Designing a minibinder against an Archangiaceae lipoprotein

The target was a lipoprotein from Archangiaceae, or possibly one domain of it: MKRMSIGVGVLGALMVMGCGVEQSGEELEPSSPQTQMLATGTIAFYEGNGGTQTLLGTISDDPGQAYNLTKSNPTGIPNDEARSLVLYNVRAGAEIRVYDSSSGATDDDYAIITVKAAGLNGYVVQTFQQTYEDASVRVSYIRDNGLDGKVSRIVVN

The starting binder was a 67-residue minibinder: QKAEEIVKELESEDGVSYKVKEGEVLFAYKNNGIPIPKLKTKGLSEEKIKKRIKAILKFIKDVVLKQ

The two are predicted to dock like this:
Amino acid sequence: MKRMSIGVGVLGALMVMGCGVEQSGEELEPSSPQTQMLATGTIAFYEGNGGTQTLLGTISDDPGQAYNLTKSNPTGIPNDEARSLVLYNVRAGAEIRVYDSSSGATDDDYAIITVKAAGLNGYVVQTFQQTYEDASVRVSYIRDNGLDGKVSRIVVN
Amino acid sequence: QKAEEIVKELESEDGVSYKVKEGEVLFAYKNNGIPIPKLKTKGLSEEKIKKRIKAILKFIKDVVLKQ
Repeated sequence: MKRMSIGVGVLGALMVMGCGVEQSGEELEPSSPQTQMLATGTIAFYEGNGGTQTLLGTISDDPGQAYNLTKSNPTGIPNDEARSLVLYNVRAGAEIRVYDSSSGATDDDYAIITVKAAGLNGYVVQTFQQTYEDASVRVSYIRDNGLDGKVSRIVVN
Repeated sequence: QKAEEIVKELESEDGVSYKVKEGEVLFAYKNNGIPIPKLKTKGLSEEKIKKRIKAILKFIKDVVLKQ
């Protein structure tokens, strides 16, 4: 085979030293907002409180979802069974409403779960029947007549 | 029995394994350690078993595999 005495850049190629090819290195990169490339969030509804017992079904965190559980619906979540939910990578600002009323009437029990922090991985909303707030979520329970195991409508905004 | 047939019928993805014990279906996926729900089948109709298996497979797809 031909022997090129000046193998490409063997001599001059270490002019790589002259290349800012290693521009500052990635180690010097300021924090990058990798969270911009988030996967779709998932909300998992459970039969038992505290994310226990049977997984009833999951829905995405896409806004504009509304499901009447007393009718055929694409979620497969049964009427009057959900007592808790678990958040997987749900976007900050998502609002999940669970209602006793299948039409979402607010003269019966309902709860509003607002996700405050992104990147929650397995955060458990223990019950729908308790108002509380922490750094991750805010839960507002309205009417105080019972909601766990009575959910007939789910809304995601 | 019925659960085994349903899981085999609905099984579609690589990396998901399962074991069927009397009254339970256990799903396993070697991933980040996210707990995968168990399925208890005792007393459930075939229709309910199918719905529950579909929910768990969807959970694996949407939560576990999307890591």

Every structure and binding outcome described here was predicted by computation, not measured.

Round 1 tried I56F+D62Y+K66R. All told, the variant was predicted to bind the target more weakly than the parent sequence. Binder I56 and D62, both in helix 3, had only grazed the target, I56 at L55 and D62 at T42 and T58, while loop residue K66 had brushed target A39 and T40. The variant had no reliable pose. The added aromatic rings may have crowded the interface, but no single substitution could be blamed.

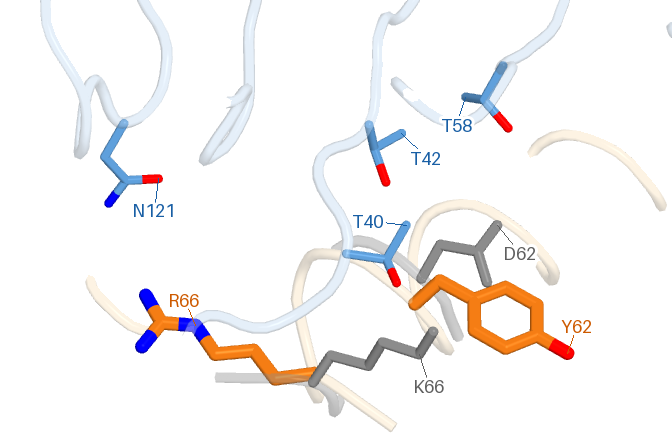
D62Y and K66R laid onto the parent's pose near target T40, T42, T58 and N121, with old side chains in gray, new ones in orange and target residues in blue. Dashes in these pictures mark polar contacts in a single prediction; the discussion ignores those that don't recur across predictions.

Round 2 tried R52V, under which the predicted interaction with the target was disfavoured. Binder R52, in helix 3, had packed against target T54 and formed a salt bridge with target E81. With valine, the binder could not be placed confidently. Valine is short and uncharged, so it probably lacked the reach to replace those contacts.

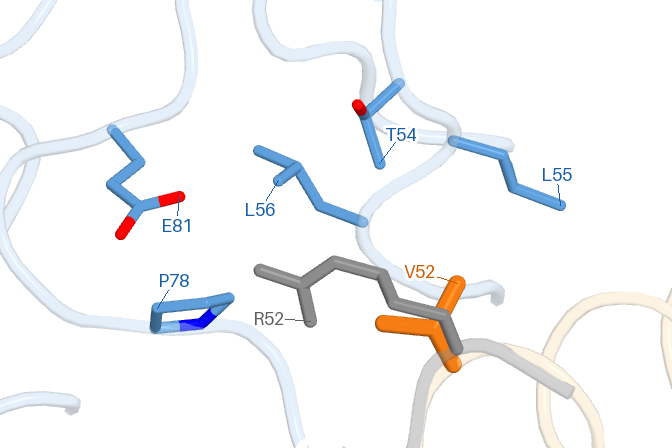
R52V laid onto the parent's pose beside target T54, L55, L56, P78 and E81.

Round 3 swapped in P37L+I56Q+D62F, and the design ended up a weaker predicted binder. Binder P37, in a loop, had rested on target L55, while binder I56 and D62 had made only glancing contact. No dependable pose emerged. Losing a rigid proline, making a hydrophobic position polar and adding a bulky ring could each have contributed.

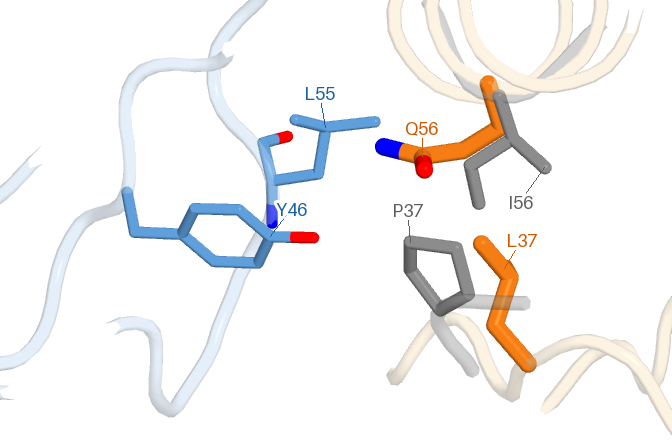
P37L and I56Q laid onto the parent's pose near target Y46 and L55.

In round 4, the R52Y variant was predicted to engage the target less strongly than the parent sequence did. Tyrosine offers a broad packing surface, but cannot reproduce arginine's salt bridge to target E81. The pose was uncertain, leaving no sign that the ring had found compensating contacts in this sequence.

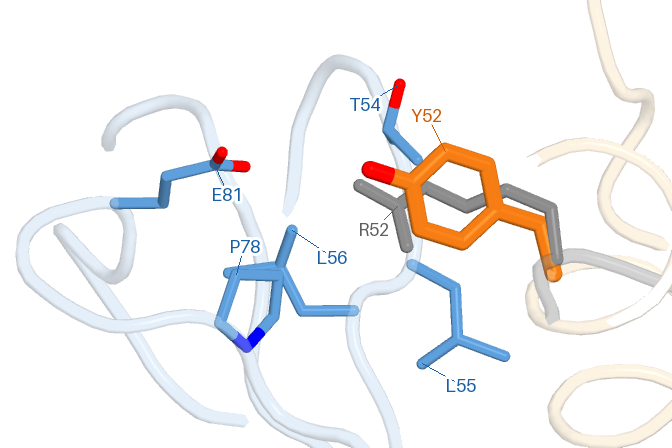
R52Y laid onto the parent's pose beside target T54, L55, L56, P78 and E81.

For round 5, the model said T41V strengthened the interface with the target. Binder position 41 lay in a loop and made no lasting target contact as either threonine or valine, so direct contacts did not explain the gain. The pose shifted, however, and replacing a hydroxyl with a methyl group may have altered how the loop settled against the rest of the binder. T41V entered the parent sequence.

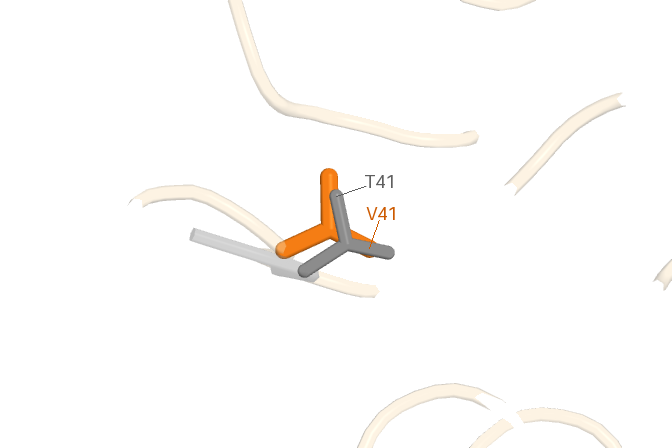
T41V, with no target residue near enough to be drawn.

In round 6, it seemed that L26N+I56L left predicted affinity for the target higher. Binder loop position 26 stayed clear of the target before and after, and leucine at binder position 56 grazed target L55 much as isoleucine had. Leucine generally suits helices better and asparagine often suits turns, but the contacts offered no explanation and neither substitution was tested alone. Both were carried forward.

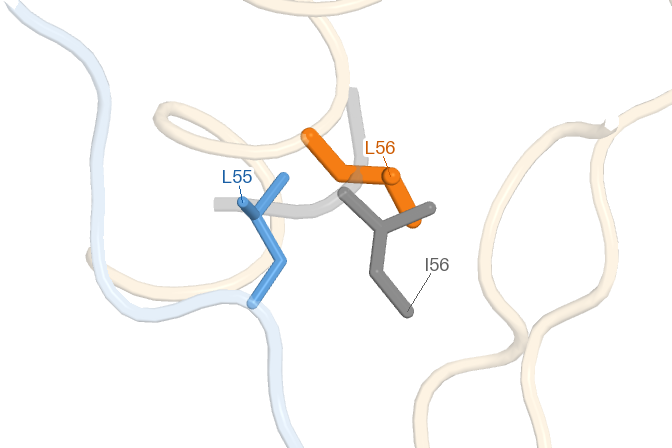
I56L next to target L55.

Round 7 tried A55Y+D62W. All told, this variant was predicted to bind far more weakly, and the parent sequence stood. Binder A55, in helix 3, had lain lightly against target L55, L56 and G57, and binder D62 had skimmed target T42 and T58. The variant gave no trustworthy pose. Light contact need not mean spare room: a helix lying close to target strands may be unable to accommodate large rings, although either substitution could have been responsible.

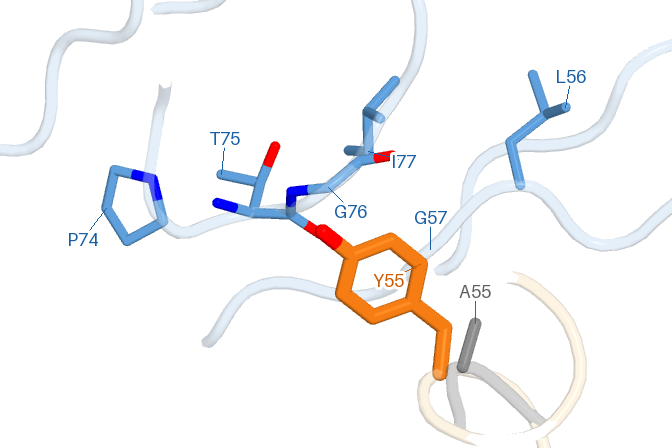
A55Y laid onto the parent's pose among target L56, G57, P74, T75, G76 and I77.

Round 8 tried I34F, under which binding was predicted to be strongly disfavoured. In the parent sequence, binder loop residue I34 packed against Y88, on a target strand. With phenylalanine, the binder's placement became uncertain. Both side chains are hydrophobic, which suggested that shape mattered here, with a compact branched group fitting against the tyrosine better than a larger, flat ring.

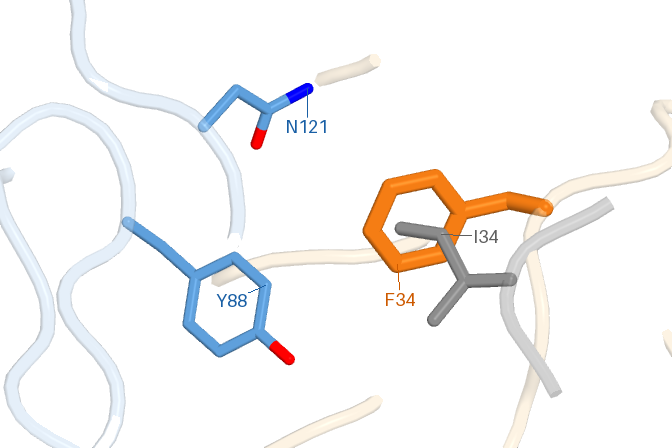
I34F near target Y88 and N121.

Round 9 swapped in P37L alone, and the design ended up a much weaker predicted binder. Binder P37 had been packing against target Y46 and L55, and the leucine variant had no reliable pose. Proline both restrains a loop and presents a small nonpolar ring, and leucine probably preserved neither the loop shape nor the fit. This agreed with round 3, which had included the same substitution.

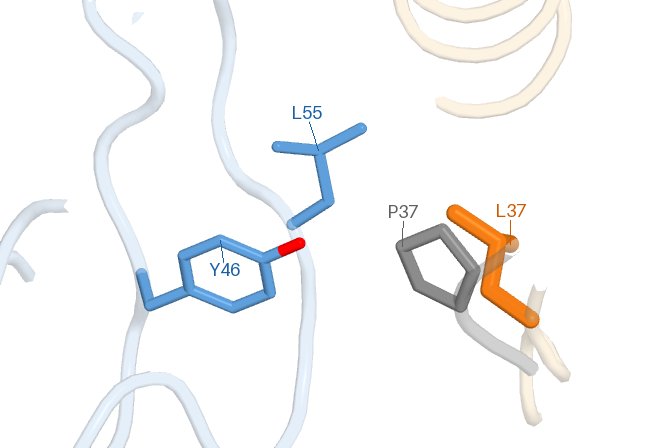
P37L laid onto the parent's pose beside target Y46 and L55.

In round 10, the D62E+K66G variant engaged the target less strongly in the prediction than the parent sequence did. Where binder D62 had only brushed target T42 and T58, the longer glutamate formed a hydrogen bond to T58. Binder K66 had no persistent contact by this stage, and glycine there grazed target L38. The new contacts did not account for the loss, though glycine may have loosened the end of helix 3. An added hydrogen bond was no guarantee of improvement.

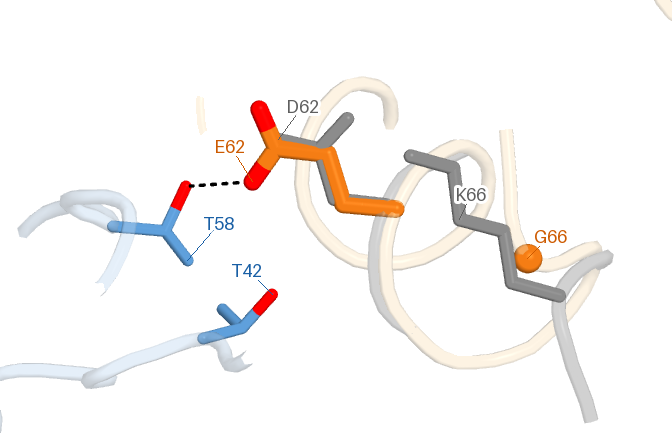
D62E and K66G, with the parent binder laid onto the new pose and target T42 and T58 drawn.

For round 11, the model said K66P left the interface about as strong as before. Proline, in the binder's short tail, packed against target A39, where lysine had made no regular contact. This peripheral packing apparently added little, and the substitution was not kept.

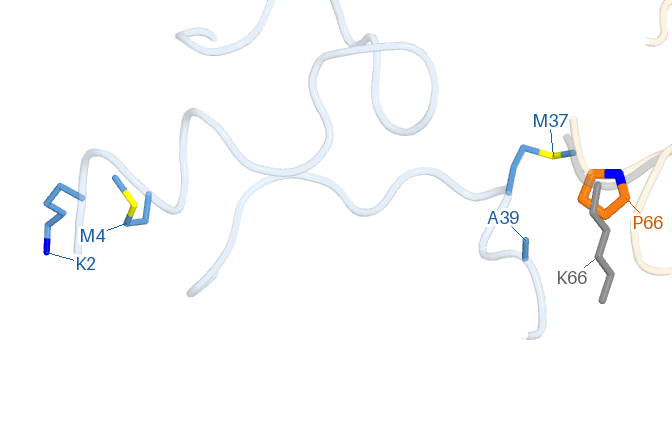
K66P near target K2, M4, M37 and A39.

In round 12, R52N+F59W+L65I appeared to leave predicted affinity far lower. All three positions lay in binder helix 3. R52 had held target T54 and E81, F59 had nestled among target A44, L55, T58 and Y88, and L65 had made no lasting contact. The variant could not be docked with confidence. Tryptophan may have overfilled the phenylalanine site, or asparagine may have been too short to replace arginine, but their effects could not be separated.

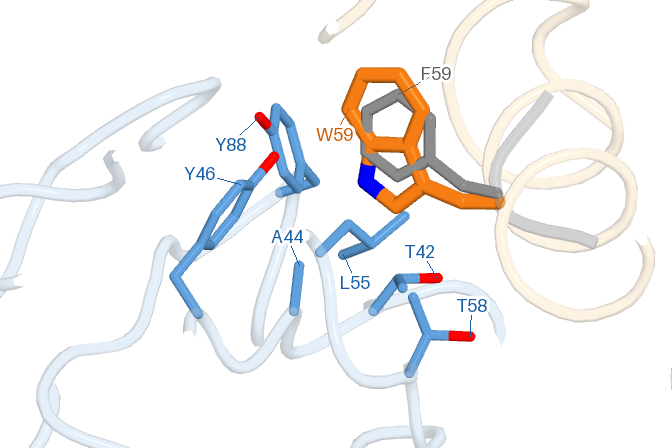
F59W laid onto the parent's pose among target T42, A44, Y46, L55, T58 and Y88.

Round 13 returned to R52Y. All told, the variant was predicted to bind the target more strongly, and it became the parent sequence. Arginine had packed on target T54 and paired with E81. Tyrosine gave up the salt bridge but spread across target T54, L56 and P78, whose nonpolar surfaces suit a ring. Elsewhere, binder K51 packed against target G76 and hydrogen-bonded to its backbone, and binder L56 settled more firmly on target L55.

The same substitution had lost in round 4, before T41V, L26N and I56L were present. Those changes, perhaps through the shift in pose, may have positioned helix 3 so that the ring's packing could outweigh the lost salt bridge.

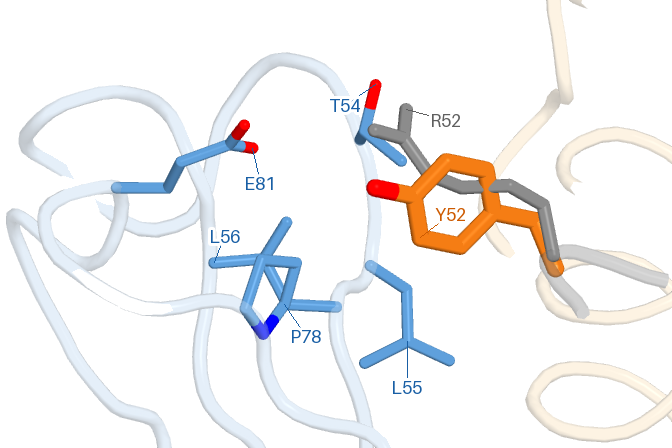
R52Y beside target T54, L55, L56, P78 and E81.

Round 14 tried K30E+E46D, under which the modelled interaction was strongly disfavoured. Neither binder position, 30 in a loop or 46 in helix 3, held a target contact before or after. Yet the pose shifted, binder K51 lost its hydrogen bond to the backbone of target G76, and binder Y52 gained one to target E81. The effect was presumably indirect, perhaps arising from the charge reversal at position 30, which was not tested alone.

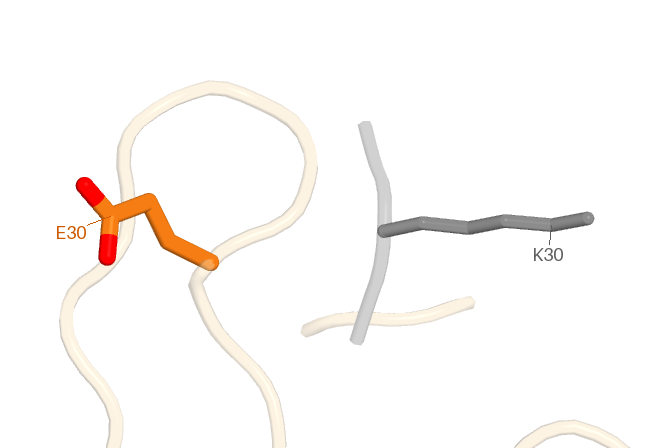
K30E, with the parent binder laid onto the new pose and no target residue near enough to be drawn.

Round 15 swapped in Y18K+E46D+L56I, and the design ended up a stronger predicted binder. Binder positions 18, in helix 2, and 46 remained out of steady contact with the target. Restoring isoleucine at binder position 56 reduced its packing on target L55 to a light touch, while binder A55 now packed on that leucine and binder P37 lost its packing on target Y46. These mixed changes did not clearly explain the gain, and all three substitutions were carried forward together. E46D was evidently tolerable here, which cast more suspicion on K30E in round 14.

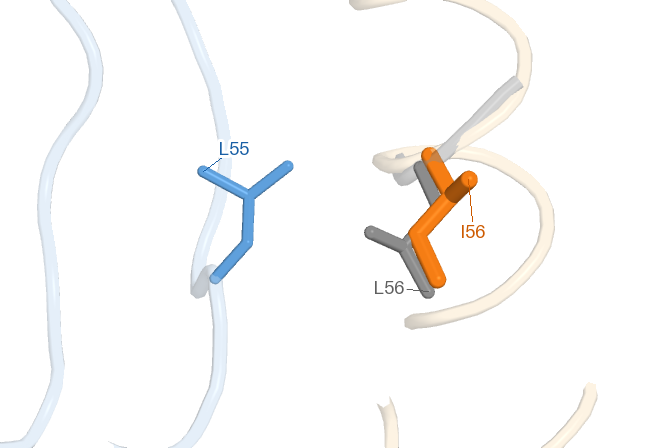
L56I near target L55, with the parent binder laid onto the new pose.

In round 16, the E13Q+Q67E variant was predicted to engage the target far less strongly than the parent sequence did. Binder position 13, in helix 2, had no regular contact either way. The binder's terminal Q67 had brushed target N121, a contact that glutamate did not keep, and binder I34 lost its packing on target Y88. That loss may have mattered, given round 8, but which substitution caused it was unclear.

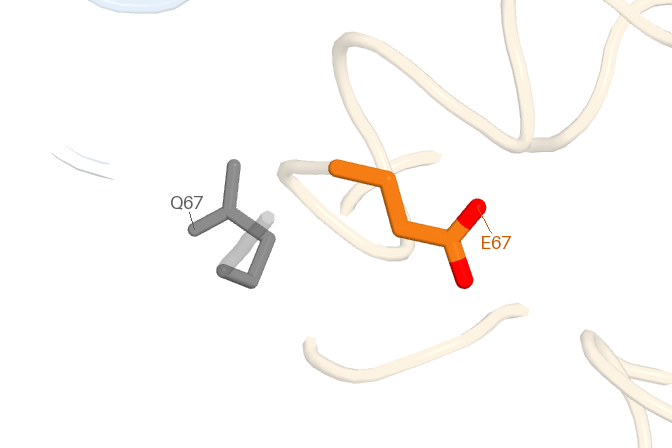
Q67E, with the parent binder laid onto the new pose and no target residue near enough to be drawn.

The best design was therefore the round 15 variant, carrying Y18K+L26N+T41V+E46D+R52Y relative to the start. It was predicted to bind far better than the starting design, with a confidently modelled interface.

Its sequence was: QKAEEIVKELESEDGVSKKVKEGEVNFAYKNNGIPIPKLKVKGLSDEKIKKYIKAILKFIKDVVLKQ

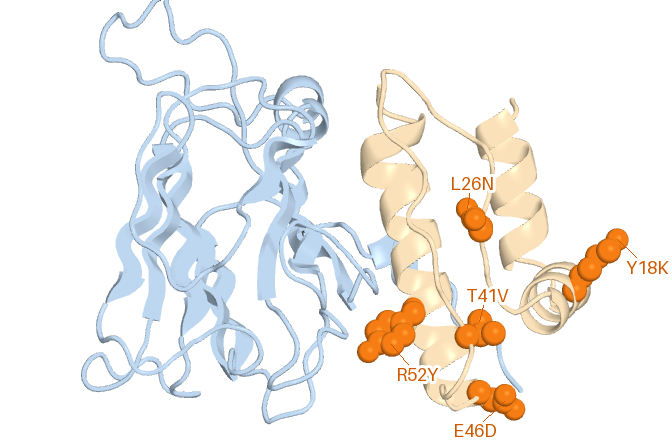
The final complex, with the target in pale blue, the binder in pale orange and side chains that differ from the start as orange spheres.

For this target, the predictions favoured closely fitted hydrophobic side chains around target L55 and Y88. Binder F59 packed on both and on target T58, with I34 and V63 also against Y88 and V63 reaching target T42. Binder P37 and the small A55 covered target L55. The preferred residues were thus a phenylalanine at 59, compact branched side chains at 34 and 63, proline at 37 and probably a small residue at 55, though V63 was never varied and A55 and F59 were changed only in combinations.

Around this core, the predictions favoured lysines at binder positions 51 and 58, hydrogen-bonding to the target G76 backbone and to target T58 respectively, though neither was substituted. Tyrosine at binder position 52, lying on target T54 and L56, was preferred to arginine only after other changes were in place, and the variants with shorter side chains there lost.

The predictions argued against enlarging binder I34 to phenylalanine or replacing P37 with leucine. Less directly, they warned against large rings at binder positions 55, 56 and 62, tryptophan at 59, and new negative charges at 30 and 67. They also favoured giving attention to positions outside the interface, since valine at binder position 41 improved predicted binding without any steady contact of its own.